User: What surface does this minibinder cover? Its target is a protein described as a catalytic motif and helix-turn-helix from a protein–DNA complex, possibly one domain of it.

Target: MDVRVNEPANYWHLINLPGNNQYEISIDGKVRKTFKNGKKKMLTPFRRKNKRNLFVKITIDGKAKDYTVFKLLVNTFVNEIPKGKVPYHKDLSIWNNHRDNIGFITREELGKLTARMSGKRKPVIKIDEAGRIVETYVSVREAGIRNNMSYQTIADRCHNRIKKPFALDGYNYQFEE

Starting binder: MLTDDQKDDIEMAKDEFDEAVHLRLNAFYFAGNKSDEMREFLVRSLERVADTFVAKLKEVLAQ

Computed backbone of the complex, before any changes:
Amino acid sequence: MDVRVNEPANYWHLINLPGNNQYEISIDGKVRKTFKNGKKKMLTPFRRKNKRNLFVKITIDGKAKDYTVFKLLVNTFVNEIPKGKVPYHKDLSIWNNHRDNIGFITREELGKLTARMSGKRKPVIKIDEAGRIVETYVSVREAGIRNNMSYQTIADRCHNRIKKPFALDGYNYQFEE
Amino acid sequence: MLTDDQKDDIEMAKDEFDEAVHLRLNAFYFAGNKSDEMREFLVRSLERVADTFVAKLKEVLAQ
Repeated sequence: MDVRVNEPANYWHLINLPGNNQYEISIDGKVRKTFKNGKKKMLTPFRRKNKRNLFVKITIDGKAKDYTVFKLLVNTFVNEIPKGKVPYHKDLSIWNNHRDNIGFITREELGKLTARMSGKRKPVIKIDEAGRIVETYVSVREAGIRNNMSYQTIADRCHNRIKKPFALDGYNYQFEE
Repeated sequence: MLTDDQKDDIEMAKDEFDEAVHLRLNAFYFAGNKSDEMREFLVRSLERVADTFVAKLKEVLAQ
């Protein structure tokens, strides 16, 4: 699909990071690198263990660092964070990095909201053979329903019981830890 | 002497290689299961990533 046909004006913005003249973020949180010859590489977001956010790896002046997509979004689209508040995802989804989903909340209120989302959840991620996260689910049950597979089919992959997990549909399913 | 375009193509290939390796290692660590089957899958996957990178370099350097 030709993304230029469907992109609104001012869709890509240079990411506000010191020394950065190559990396851009879109209004919906996609990240790309533009090379001097005009070629563009889309960055694939990833999860880190025990972190509740999406990351991309950005290299500036030969130094590579992992950045949360949400912090890049805020740094680029928000001029000033209100005093006493921190940015958060308004719908509480780390997967929604649209600029309209940036909200501001006190740390006290954020703590109350996130307490209901404690680590007792067993979310599932769908991964292609290249390691890209294609989709996420709140549970094994949801993953099964959304993919027309039994609970057991998804669970066996999440518990690493299948020797060739990609053979069925070209994907694997794993617990988010 | 490499042209500026060749230098950029090599840099892009290096970025693609680094990302591909990182994604596969991250997925392996994230899964938690370190069975022999999963380790063998990881190794084969990384071997394909390396082959792709070398092939891309050969392509760029041949022009």

Reply: Its two helices cover lysine-rich strands and loops, including the target's aromatic F35, F46 and F166. Every structure and binding effect here is a computed prediction, not a measurement. Each candidate is made from, and compared with, the incumbent, the best design so far.

User: The binder's L23 rests on target T44 and F46. What does the swap L23F do?

Reply: The predicted effect is negative. No reliable placement of the binder emerges; the rigid ring may fit poorly here.

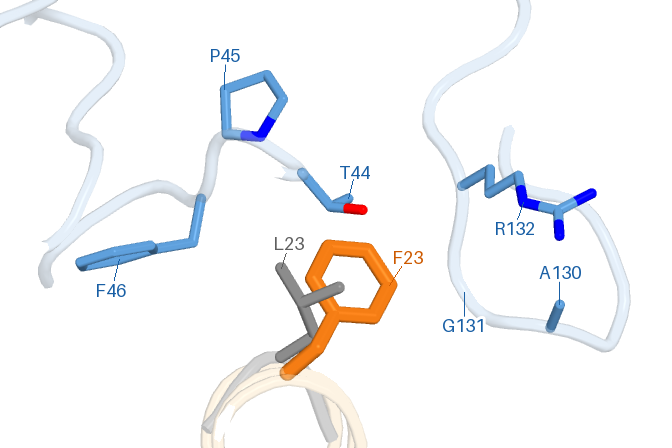
L23F near target T44 and F46, with the old side chain gray, the new one orange and target residues blue. The close-ups each come from a single predicted structure, whose polar contacts are dashed; a bond that most other predictions lack is treated as absent in the text.

User: And F41H, where the phenylalanine lies against target F166?

Reply: It comes out ahead in the prediction and becomes the incumbent. H41 keeps that contact and adds target E129. A polar ring probably suits this mixed aromatic and acidic patch.

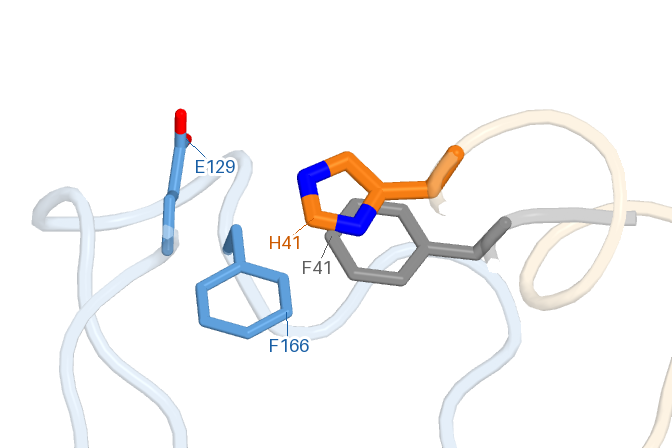
F41H beside target E129 and F166.

User: Binder A31 grazes target Q174. How does A31S fare?

Reply: The predicted effect is positive, so it stays. The S31 backbone hydrogen-bonds to target N160, and binder M38 gains contact with target F166. Since the bond doesn't use the hydroxyl, serine may act by shifting the helix end.

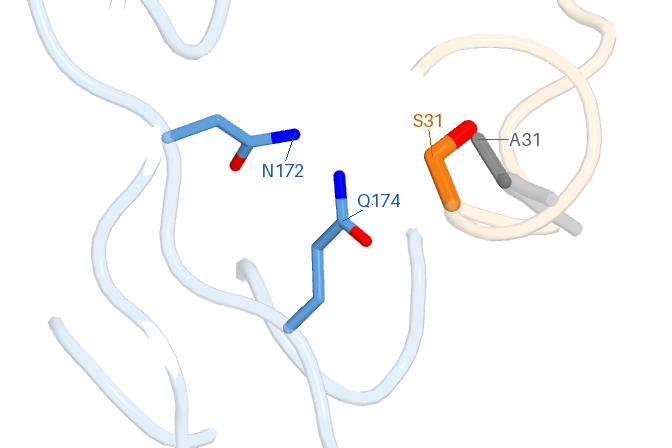
A31S near target N172 and Q174.

User: What about E19L? The glutamate forms a salt bridge with target K41 and hydrogen-bonds to target T44's side chain and backbone.

Reply: This candidate comes out far behind in the prediction, with no dependable bound arrangement. Leucine cannot make those polar bonds, which likely explains the loss.

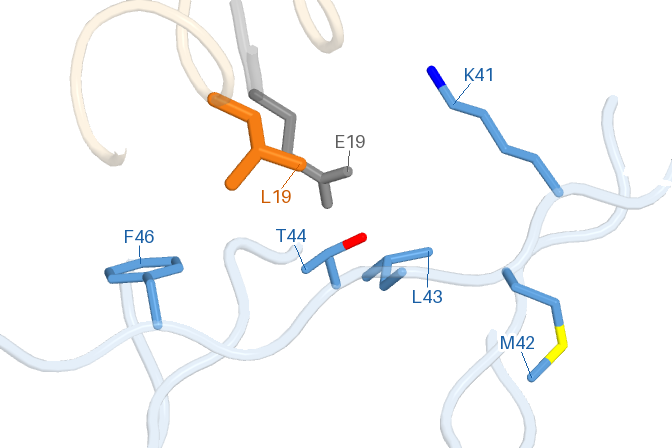
E19L beside target K41 and T44.

User: Binder E37 lies against target K163 and K164. What happens with E37R?

Reply: Its predicted effect is negative. R37 has no lasting target contact, plausibly because the lysines repel it. Distant contacts shift too, with binder E11 losing its salt bridge to target K33.

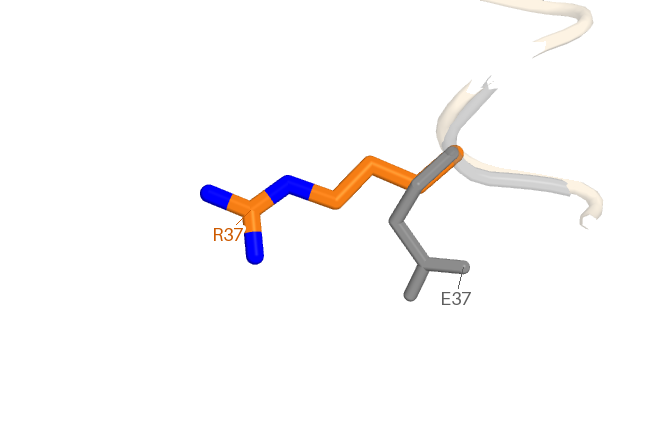
E37R with the old binder laid onto the new pose and no target residue near enough to draw.

User: And M38Q, at the methionine covering target P165 and F166?

Reply: It falls behind in the prediction. Q38 only brushes target I162 and K163, and binder N33 loses its contacts with target N160 and I162. An amide probably suits the two nonpolar rings less well.

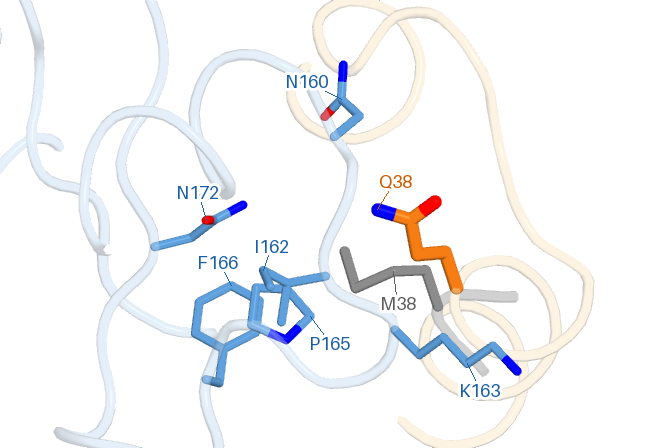
M38Q among target I162, K163, P165 and F166.

User: Binder D5 hydrogen-bonds to target N37. What does D5N change?

Reply: The predicted effect is positive, and the swap is carried forward. N5 keeps the bond without the charge, while binder D8 loses one to target K36's backbone. These contacts don't explain the gain.

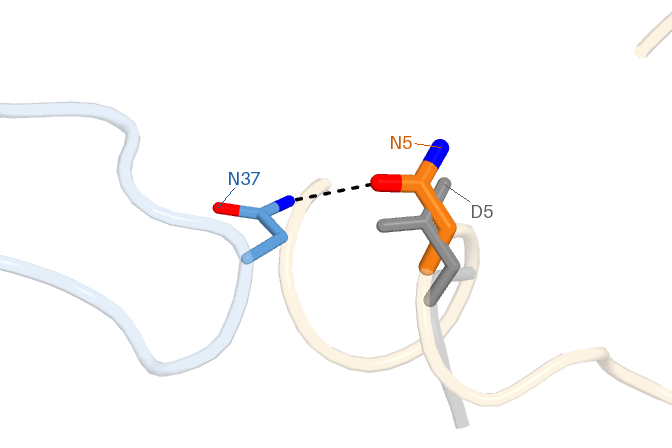
D5N beside target N37.

User: How about H22N, where the histidine leans on target F46?

Reply: The predicted effect is about neutral, so the incumbent stands. The smaller N22 hardly reaches that ring, suggesting this contact contributes little.

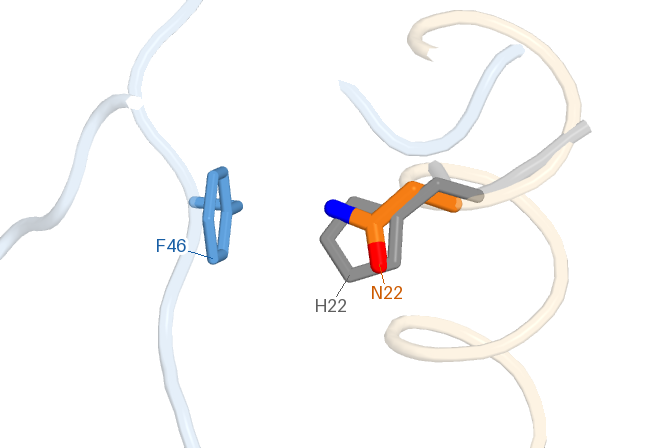
H22N beside target F46.

User: Suppose H22N comes with D8V, M12L and Y29E. Binder D8 touches target K36 and N37, M12 meets target F35, K39 and K41, and Y29 has no consistent partner.

Reply: Together they come out ahead in the prediction, and all four enter the incumbent. V8 meets target F35 and N37, L12 keeps methionine's partners, N22 moves to target K57, and E29 grazes target K49. Binder N26 gains target F46, and binder F30 gains target I125 and E176. More nonpolar cover on target F35 may help, but no single swap can take credit.

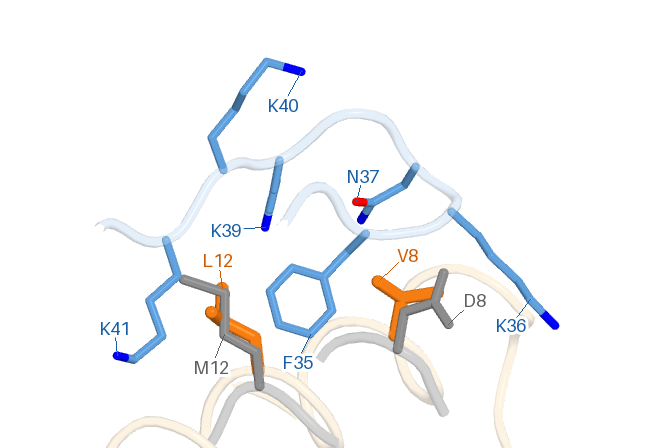
M12L and D8V near target F35, N37, K39 and K41.

User: In the binder's loop, S35 skims target K163. What about S35D?

Reply: Here the predicted effect is negative. D35 still only skims the lysine despite the opposite charge. Binder F30 loses target I125 and E176, binder S31 loses its bond to target N160, and binder K34 approaches the like-charged target K49. The loop may be rearranging unfavorably.

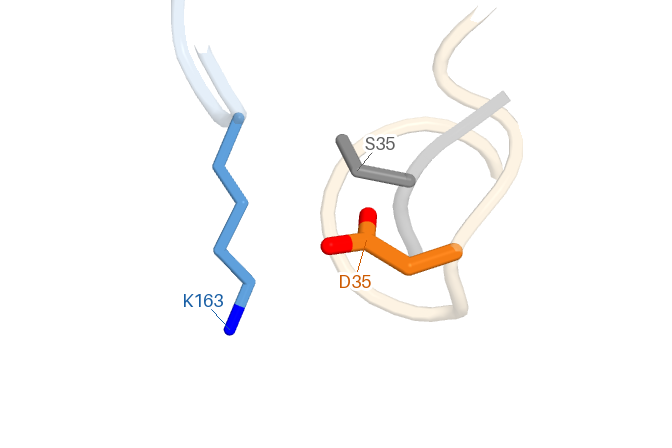
S35D beside target K163.

User: What of V8D, N22H, E59K and V60I together? V8 touches target F35 and N37, N22 touches target K57, and the other two, on the second helix, lack steady contacts.

Reply: The combination comes out behind in the prediction. D8 loses target F35, H22 adds target F46, and K59 and I60 remain unengaged. Binder N5 loses its bond to target N37, although new salt bridges form elsewhere. Uncovering target F35 might be the cost, but the swaps aren't separated.

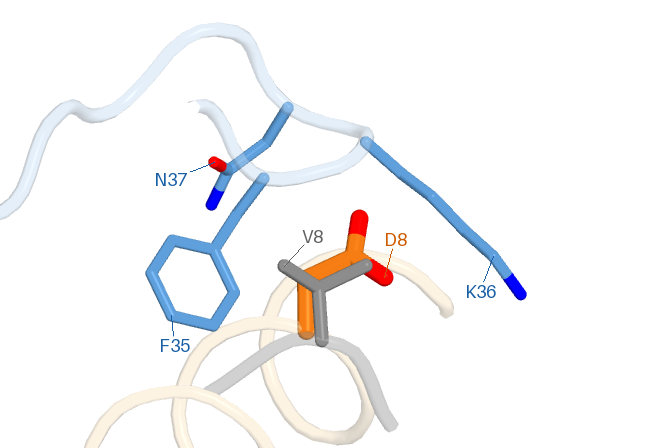
V8D near target F35, K36 and N37.

User: How does L23M do, at the leucine against target T44 and F46?

Reply: It has a negative predicted effect, although M23 keeps both partners and also reaches target G131 and R132. Taken with L23F, this suggests that leucine's compact, branched shape matters more than reach.

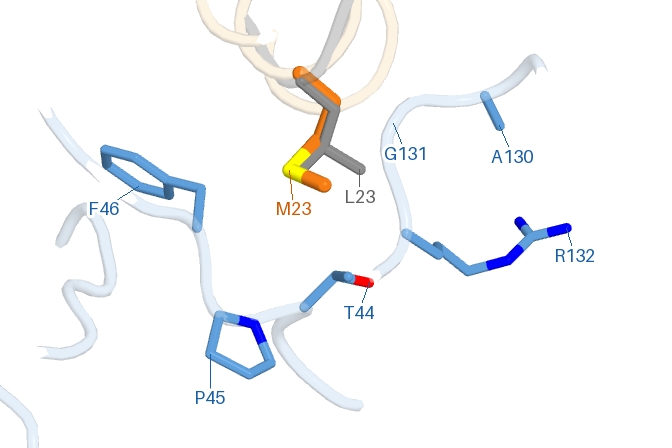
L23M among target T44, F46, G131 and R132.

User: And E19Q, E29I, F30M and G32N? E19 bonds to target K41 and T44, and F30 meets target R47, R48, I125 and E176. E29 and G32 brush target K49 and N160, respectively.

Reply: The predicted effect is strongly negative. Q19 merely grazes target L43 and K57, and M30 trades target I125 and E176 for K49. I29 also touches that lysine, while N32 hydrogen-bonds to it and to target N160. Losing the glutamate's bonds is a plausible cause, given E19L, though the other swaps may contribute.

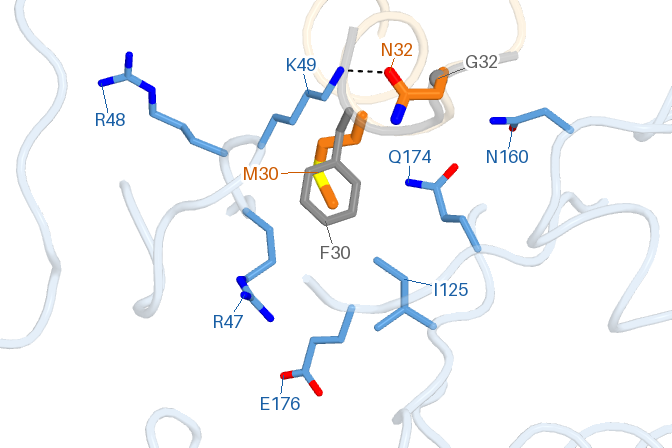
F30M and G32N near target R47, R48, K49 and N160.

User: What does E37D do, at the glutamate beside target K163 and K164?

Reply: It comes out roughly level in the prediction, and the incumbent keeps E37. D37 touches both lysines. Considering E37R, charge seems more important here than exact length.

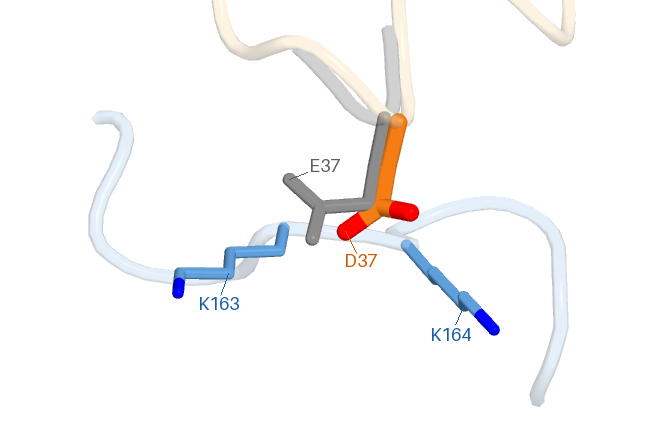
E37D beside target K163 and K164.

User: Consider N5F, N26Y, A27N and S35D. N5 bonds to target N37, N26 rests on target F46, A27 brushes target I127 and G131, and S35 skims target K163.

Reply: In the prediction this candidate comes out far behind. Its placement is too uncertain to assign contacts. S35D is already unfavorable alone, and the new rings might add crowding, but their share is unknown.

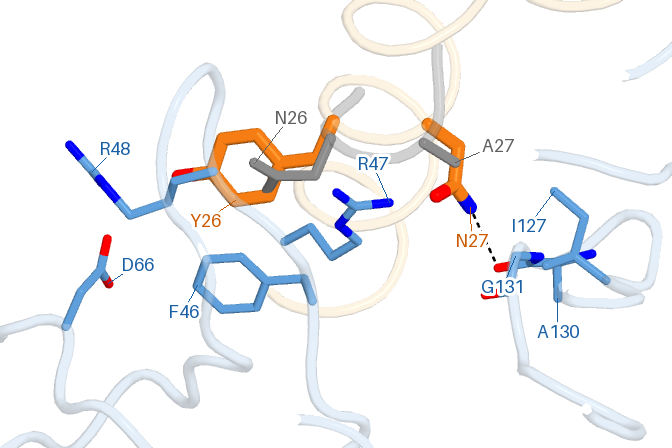
N26Y and A27N near target F46, R47, I127 and G131.

User: What about E19K, at the glutamate bonded to target K41 and T44?

Reply: The predicted effect is large and negative, with no trustworthy pose. Lysine removes the salt bridge and probably repels target K41. As uncharged leucine also fares badly, losing the carboxylate may be damaging enough.

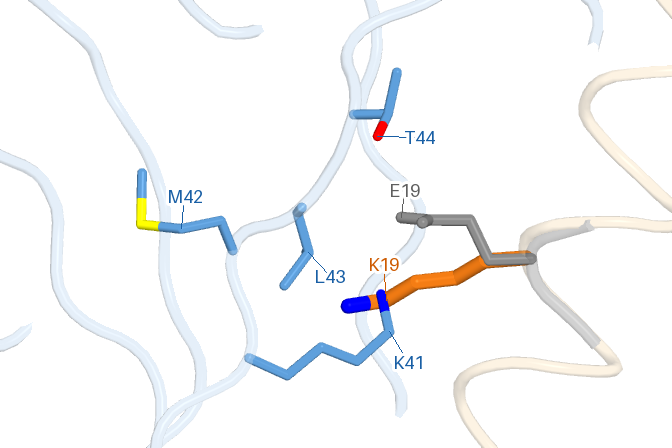
E19K laid onto the earlier design's pose, near target K41 and T44.

User: Which design is best overall?

Reply: The incumbent carrying D5N, D8V, M12L, H22N, Y29E, A31S and F41H, which comes out far ahead of the start in the prediction, with a confidently modelled interface.

Its sequence: MLTDNQKVDIELAKDEFDEAVNLRLNAFEFSGNKSDEMREHLVRSLERVADTFVAKLKEVLAQ

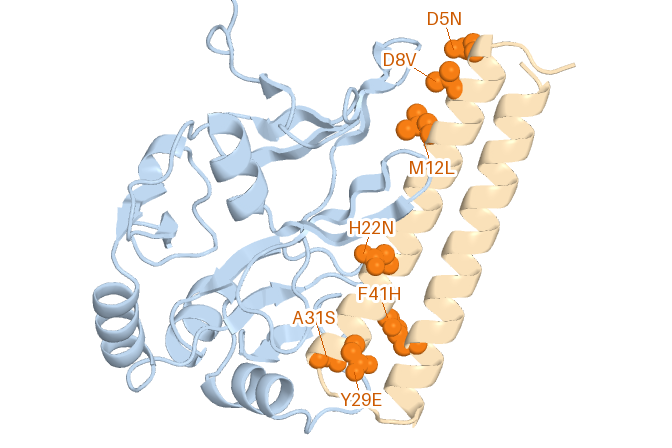
The final complex, with the target pale blue, the binder pale orange and side chains that differ from the start as orange spheres.

User: So what does this target want from a binder?

Reply: Most clearly, the predictions favor glutamate at binder position 19, bonding to target K41 and T44. Position 37 takes either acid beside target K163 and K164. Binder D9, E11 and D15 also pair with target lysines, though no swap tests them.

For packing, they favor leucine at 23 against target F46, methionine at 38 on target P165 and F166, and histidine at 41 by target E129 and F166. Asparagine at 5 and serine at 31 are each favored individually. Binder V8 and L12 cover target F35, and binder F30 reaches target I125, but their support comes only from combined swaps.

The predictions argue against losing the acid at 19, enlarging 23, or placing arginine at 37, glutamine at 38 or aspartate at 35. Even on this lysine-rich surface, the value of an acid appears to depend on where it sits.